Biochemist: The target is a bacterial carboxylesterase, an enzyme that hydrolyses esters, and the binder is an 85-residue minibinder.

Target sequence: MGGTLALNLAARFPTIVHGIIPINSPVGIFEPPLAELVLNRSAPARVPGIGSDIKDPMASELAYAELPVSCAREVFVLITATSAILSKVTCPVLAMHSREDHVVPPRNGQRILESVGSDEVRLLWLNNSYHVATLDNDKDLIVERAGRFIEDLRG

Starting binder: MSLWEEMAEIVRRLGPLLGNVIIALEPEEGRLILIDRDGNVRIKRYDNPERLLRALEEFFREVGVPREEAERFLEELREVLRRRR

Computed backbone of the complex, before any changes:
Amino acid sequence: MGGTLALNLAARFPTIVHGIIPINSPVGIFEPPLAELVLNRSAPARVPGIGSDIKDPMASELAYAELPVSCAREVFVLITATSAILSKVTCPVLAMHSREDHVVPPRNGQRILESVGSDEVRLLWLNNSYHVATLDNDKDLIVERAGRFIEDLRG
Amino acid sequence: MSLWEEMAEIVRRLGPLLGNVIIALEPEEGRLILIDRDGNVRIKRYDNPERLLRALEEFFREVGVPREEAERFLEELREVLRRRR
């Protein structure tokens, strides 16, 4: 969700945001069960959480056991609103996406690449991580490539 | 034919011969598109052909374009720039 918010802010505040690195960020392409849950007015107030989507068995993320459906709906609204203004993102973008992200379909990375209005956009595939990539096997690659991107921004 | 169009023609003609990369140059905006063997993508608009050339040298090393192929390709682009100065 942080990456989707970063895209939204970059679109809305182009003079302040000088570059963004969305990682495994949703911008409008959903797994069908999630879309069905969000649009179902009869859904229960809470549903089971999906746990941490991490490939490295020695890594863990703190996660709630259940997901409030109202939170899922608010997230859906943010993603939809951000999707509608992606063309207003004009700063450099380094999008990263895990090929095996089981929460956010990998096509979201391609959608960012295709939709932002930036003069410079990059898509980097993470081949050894699931959704929580910053805690997963590619965490050092993420840091290294983010660092290079930040240095490129400075000139 | 503009400088960008001449460079784009070289990219169109010689780019498919490069190993480990797909390259396209859209001449109207100086927009470079690079795709490596893993499907990683870089798109960047350049307003200066010399900056594009320097970026290509770095990109080709990063993605592993065979050195002889990269050097041959880059020299064709450099020759265009030399003729147009």

What does the site look like?

Structural biologist: It centres on a target strand running from Glu120 to Trp125, flanked by loops carrying Arg99 and Asp119 and helices carrying Leu113, Arg145, Arg148 and Asp152. The binder's third strand pairs with it through backbone hydrogen bonds. All structures and outcomes here are predictions, and real binding may differ.

Biochemist: Do N40L and R42E together make the binder less effective?

Structural biologist: Yes, it is predicted to be less effective. In the starting strand, Asn40 rests on target Leu124 and hydrogen-bonds to the backbone of Trp125, which a leucine side chain cannot do. Binder Arg42 lies against target Arg122, so glutamate looks attractive, yet the variant has no reliable pose. Either replacement could be responsible, and the starting design remains the incumbent, our best so far.

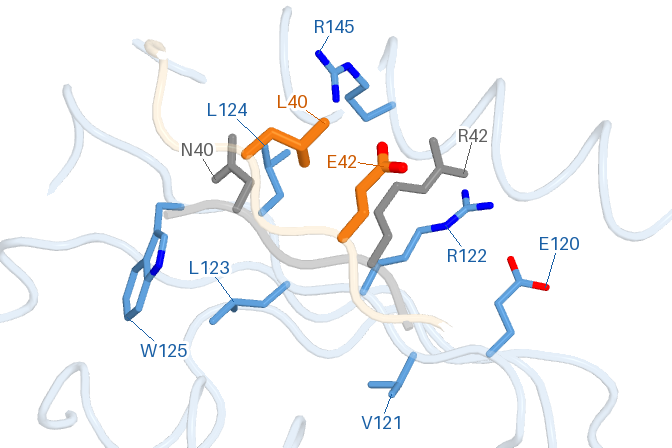
N40L and R42E near target Arg122, Leu124 and Trp125, with old side chains gray, new ones orange and target residues blue. Here and below, any dashes link polar atoms that lie close in one sampled model; only those that persist from model to model count as bonds in the text.

Biochemist: Are V41I and E62D expected to increase affinity?

Structural biologist: Yes, an increase is expected. Ile41 keeps valine's contact with target Leu113 and its backbone bond to Leu123, and the larger side chain now packs against Leu123 too. On the binder's second helix, Glu62 only grazes target Arg148, whereas Asp62 forms a salt bridge with it. Either may help, and both carry forward.

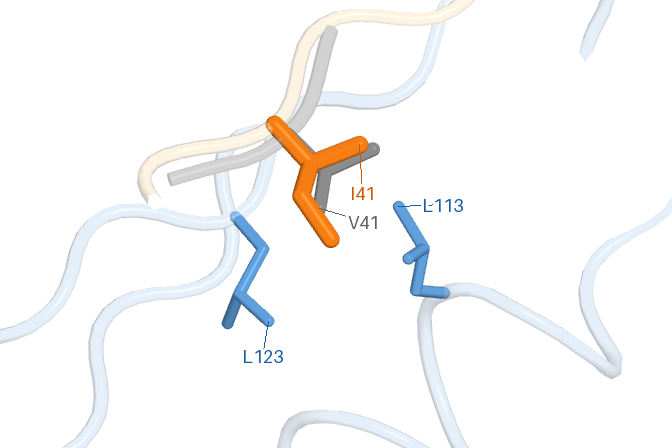
V41I beside target Leu113 and Leu123.

Biochemist: Would I41V with R45S be expected to raise or lower binding?

Structural biologist: Lower it sharply, most likely, and no dependable pose emerges. Valine reverses the enlargement at binder position 41, while serine lacks the charge for Arg45's salt bridge to target Asp119. The starting design tolerates valine, so I suspect serine contributes, but this round cannot separate them.

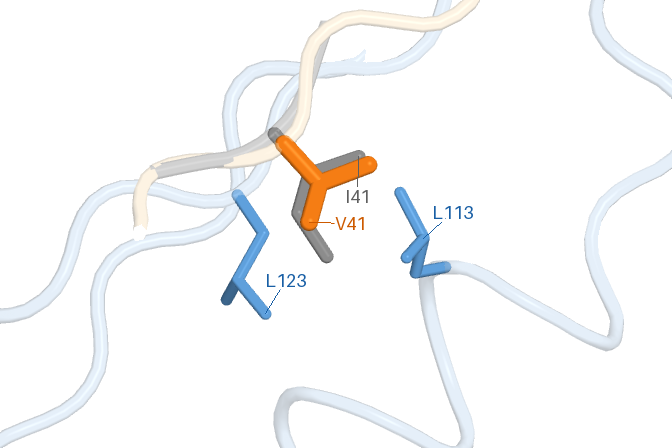
I41V near target Leu113 and Leu123, with the variant laid onto the earlier pose.

Biochemist: How does predicted affinity change with R45K?

Structural biologist: It holds about steady. In the loop after the binder's strand, lysine reproduces arginine's backbone bond, packing and salt bridge with target Asp119. Either long, positive side chain seems adequate, and the incumbent keeps Arg45.

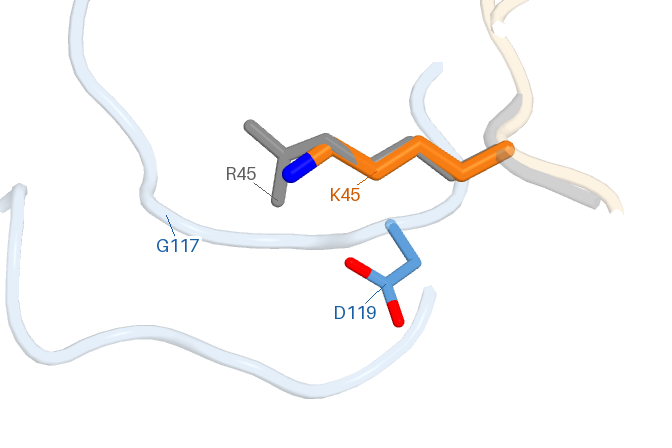
R45K beside target Gly117 and Asp119.

Biochemist: Is the binder improved by R42I, K44I and R45V?

Structural biologist: It appears not; predicted binding is about the same, although the strand slips by one residue. Ile42 leaves target Arg122 for Leu113 and Leu123, and Ile44 leaves Glu120 for Leu113 and a backbone bond to Val121. They take over the roles of binder positions 41 and 43, perhaps because that hydrophobic patch attracts isoleucine. Val45 only brushes target Asp119 and Glu120. The incumbent stands.

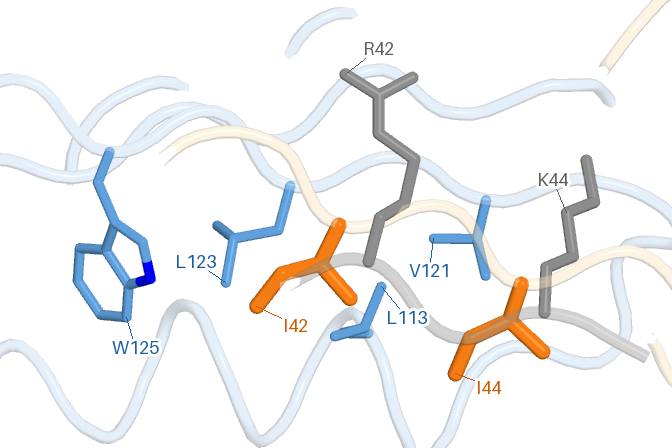
R42I and K44I near target Leu113, Val121 and Leu123, with the old binder laid onto the new pose.

Biochemist: Does R42Y make the binder less effective?

Structural biologist: Yes, the prediction is worse, with no trustworthy pose. Tyrosine removes a positive charge beside target Arg122, but evidently that is not enough. Arginine's packing there may be useful, though the contacts don't settle it.

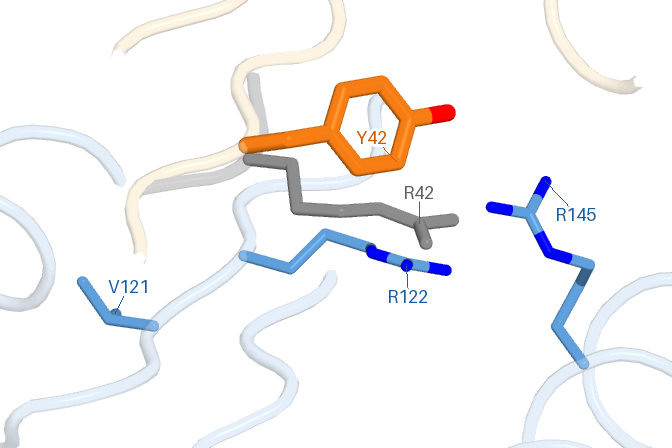
R42Y near target Val121, Arg122 and Arg145.

Biochemist: Are K44V and D62S expected to increase affinity?

Structural biologist: No; a large decrease is expected, and the pose becomes uncertain. The binder gives up the charges that pair Lys44 with target Glu120 and Asp62 with target Arg148. This pair alone cannot say which loss matters.

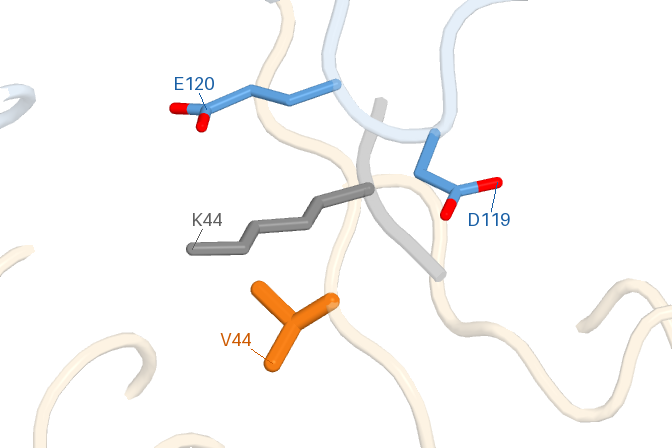
K44V near target Asp119 and Glu120, with the variant laid onto the earlier pose.

Biochemist: Relative to the incumbent, is K44A predicted to raise or lower binding?

Structural biologist: Raise it, most likely. Ala44 still touches target Glu120, and lysine's salt bridge passes to binder Arg42. Binder Glu58 also pairs with target Arg122, though it comes near the like-charged Glu120. Lysine is therefore dispensable, which casts suspicion on D62S in the previous round without clearing valine. Ala44 joins the incumbent.

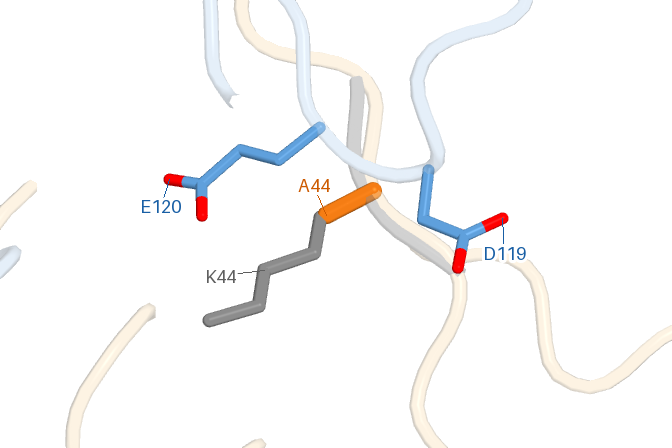
K44A beside target Asp119 and Glu120.

Biochemist: What happens to predicted affinity with E58D and R61G?

Structural biologist: It falls steeply, leaving no credible pose. Both sit in the binder's second helix. Arg61 packs against target Arg148 and forms a salt bridge with Asp152; glycine can do neither and tends to destabilise helices. Asp58 shortens the acid that reaches target Arg122. Their shares of the loss are unknown.

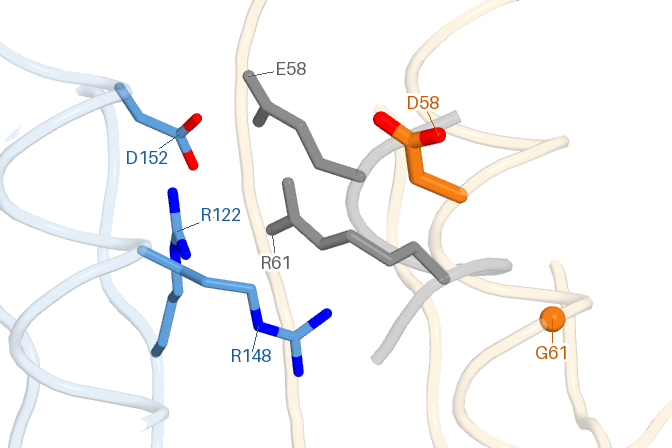
E58D and R61G near target Arg122, Arg148 and Asp152.

Biochemist: Does D62P improve the binder?

Structural biologist: It appears not; predicted binding worsens greatly, and the binder cannot be placed with confidence. Asp62 lies against target Arg145 and pairs with Arg148. Proline removes that charge and lacks the backbone hydrogen a helix needs, so both effects may count.

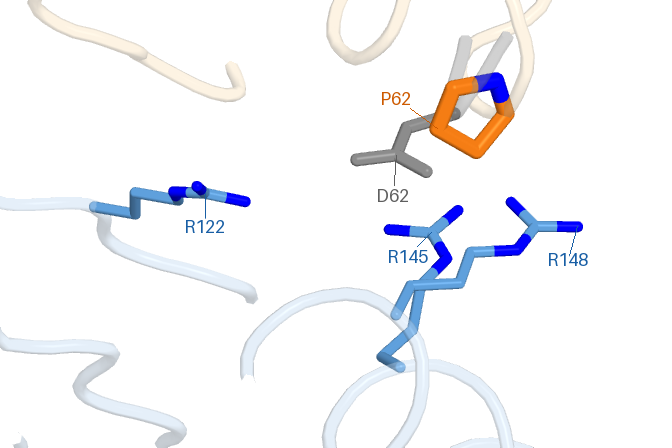
D62P near target Arg122, Arg145 and Arg148, with the variant laid onto the earlier pose.

Biochemist: Does E58S render the binder less effective?

Structural biologist: No, more effective, by prediction. Glu58 pairs with target Arg122 but also sits near the acidic Glu120 and Asp152. Serine hydrogen-bonds to Asp152 instead, plausibly turning repulsion into attraction. Elsewhere, binder Arg51 gains a salt bridge to target Asp119, while Arg42 and Ala44 lose their hold on Glu120. Ser58 carries forward.

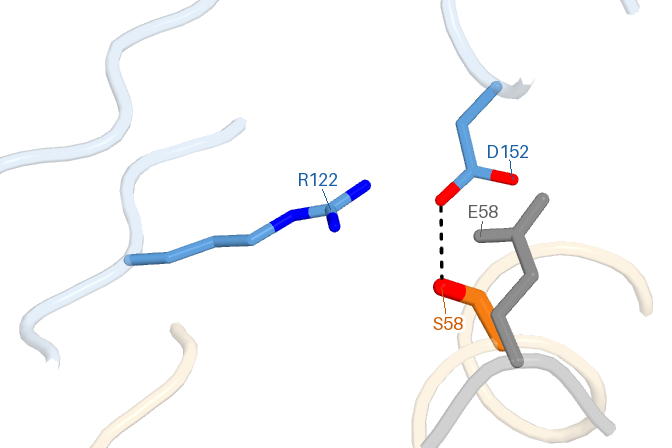
E58S beside target Arg122 and Asp152.

Biochemist: Are D38Y, I41L and R61K expected to increase affinity?

Structural biologist: No; a large decrease is expected. Tyr38 keeps the binder loop's backbone bond to target Arg99, and Leu41 still packs against Leu113 and Leu123. Lys61, however, loses the salt bridge to target Asp152 and hardly reaches Arg148. That is my suspect, but binder Gly39 also loses its bond to target Trp125, and Ile43 its contact with Leu113.

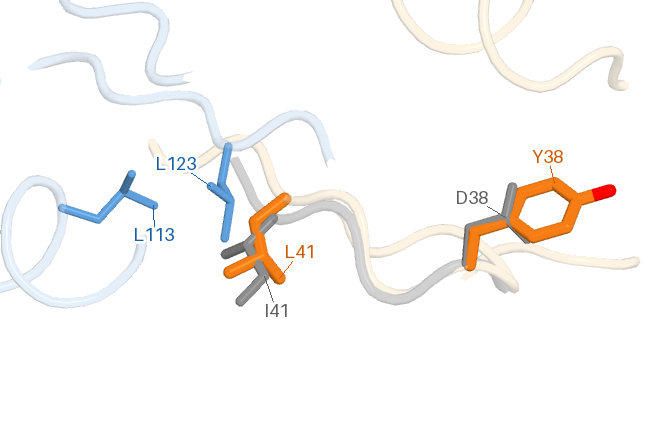
I41L and D38Y, with target Leu113 and Leu123.

Biochemist: Would I41T, R61A and D62E be expected to raise or lower binding?

Structural biologist: Lower it greatly, most likely. Thr41 keeps isoleucine's contacts but puts a hydroxyl by hydrophobic target Leu113. Ala61 has no lasting contact with the target. In the incumbent, Asp62 now pairs with target Arg122, Arg145 and Arg148, whereas Glu62 misses Arg122. Again a large loss accompanies replacing Arg61, though never in isolation.

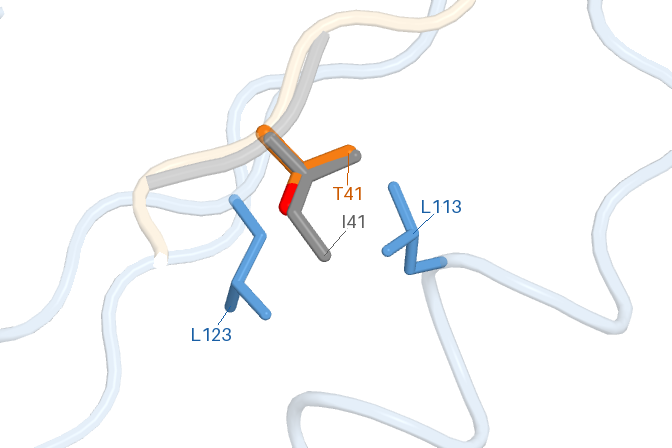
I41T beside target Leu113 and Leu123.

Biochemist: Describe the change in predicted affinity from R42W.

Structural biologist: It falls. Tryptophan still lies against target Arg122 and removes the like charge near Arg122 and Arg145, so the contacts don't explain the drop. As with tyrosine, an aromatic replacement alone does not help.

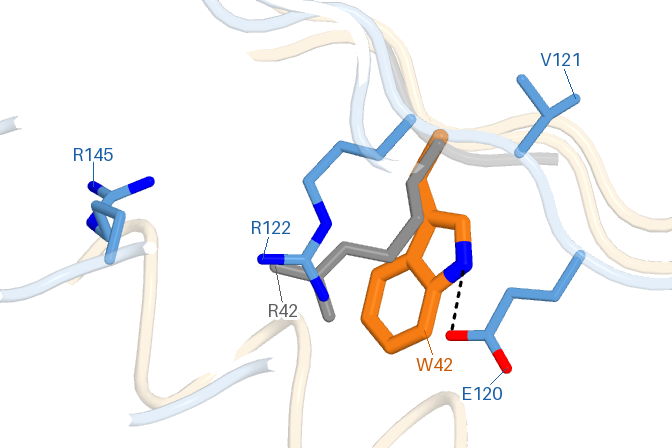
R42W near target Glu120, Arg122 and Arg145.

Biochemist: Is the binder improved by R42E and D62N?

Structural biologist: It appears not; predicted binding is far worse, and the pose changes. Glu42 gains salt bridges to target Arg122 and Arg145, but neutral Asn62 loses aspartate's, managing only packing and a backbone bond with Arg148. Charge added on the strand apparently cannot substitute for charge on the helix, though glutamate itself may be harmful.

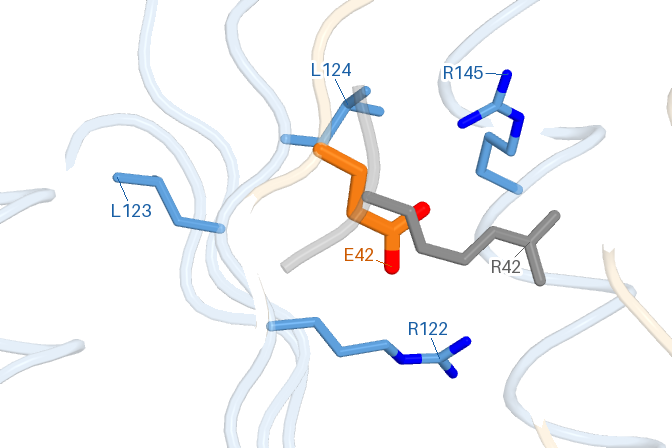
R42E near target Arg122 and Arg145, with the old binder laid onto the new pose.

Biochemist: Do R42W, A44L and D47R make the binder less effective?

Structural biologist: No, it is predicted to be far more effective. Trp42 lies against target Arg122, and Leu44 packs against Glu120, which alanine only skims. Binder position 47 has no persistent target contact before or after. Neighbouring Tyr46 now rests on target Asp119 and Glu120 and hydrogen-bonds to Glu120, while the salt bridges from binder Arg51 to Asp119 and Asp62 to Arg145 disappear. Since tryptophan alone fares worse, the gain presumably needs Leu44, Arg47 or both. All three are kept.

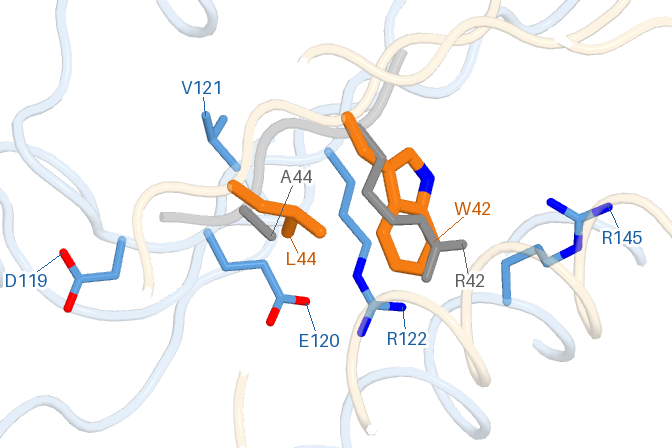
R42W and A44L near target Asp119, Glu120 and Arg122.

Biochemist: Which design comes out best overall?

Structural biologist: That one, carrying V41I, R42W, K44L, D47R, E58S and E62D. Its predicted binding is far better than the start's, and its interface is modelled with confidence.

Final binder: MSLWEEMAEIVRRLGPLLGNVIIALEPEEGRLILIDRDGNIWILRYRNPERLLRALESFFRDVGVPREEAERFLEELREVLRRRR

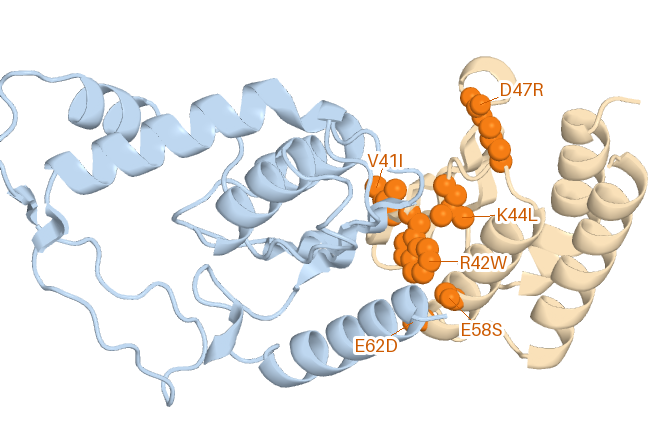
The whole final complex, with the target pale blue, the binder pale orange and side chains that differ from the start as orange spheres.

Biochemist: So what does this target want from a binder?

Structural biologist: The predictions favor a paired strand supported by a helix. The backbones of binder Ile41, Ile43 and Arg45 bond to target Leu123, Val121 and Asp119, while the isoleucine side chains cover Leu113 and Asn40 bonds to Trp125. Binder position 45 accepts arginine or lysine. Position 44 needs no positive charge: alanine beats lysine, and leucine belongs to the best combination, with Trp42, Arg47 and Tyr46, the last resting on target Glu120.

On the helix, they favor a small, neutral hydrogen-bond donor at binder position 58 and arginine at 61, both facing target Asp152, and aspartate at 62 among the target's arginines. They argue against proline at 62 and an aromatic replacement at 42 on its own. Variants that lose Arg61 or Asp62, or introduce Glu42, also fare poorly, though that evidence comes mostly from combined replacements. Extra isoleucines at 42 and 44 may shift the strand without any predicted gain.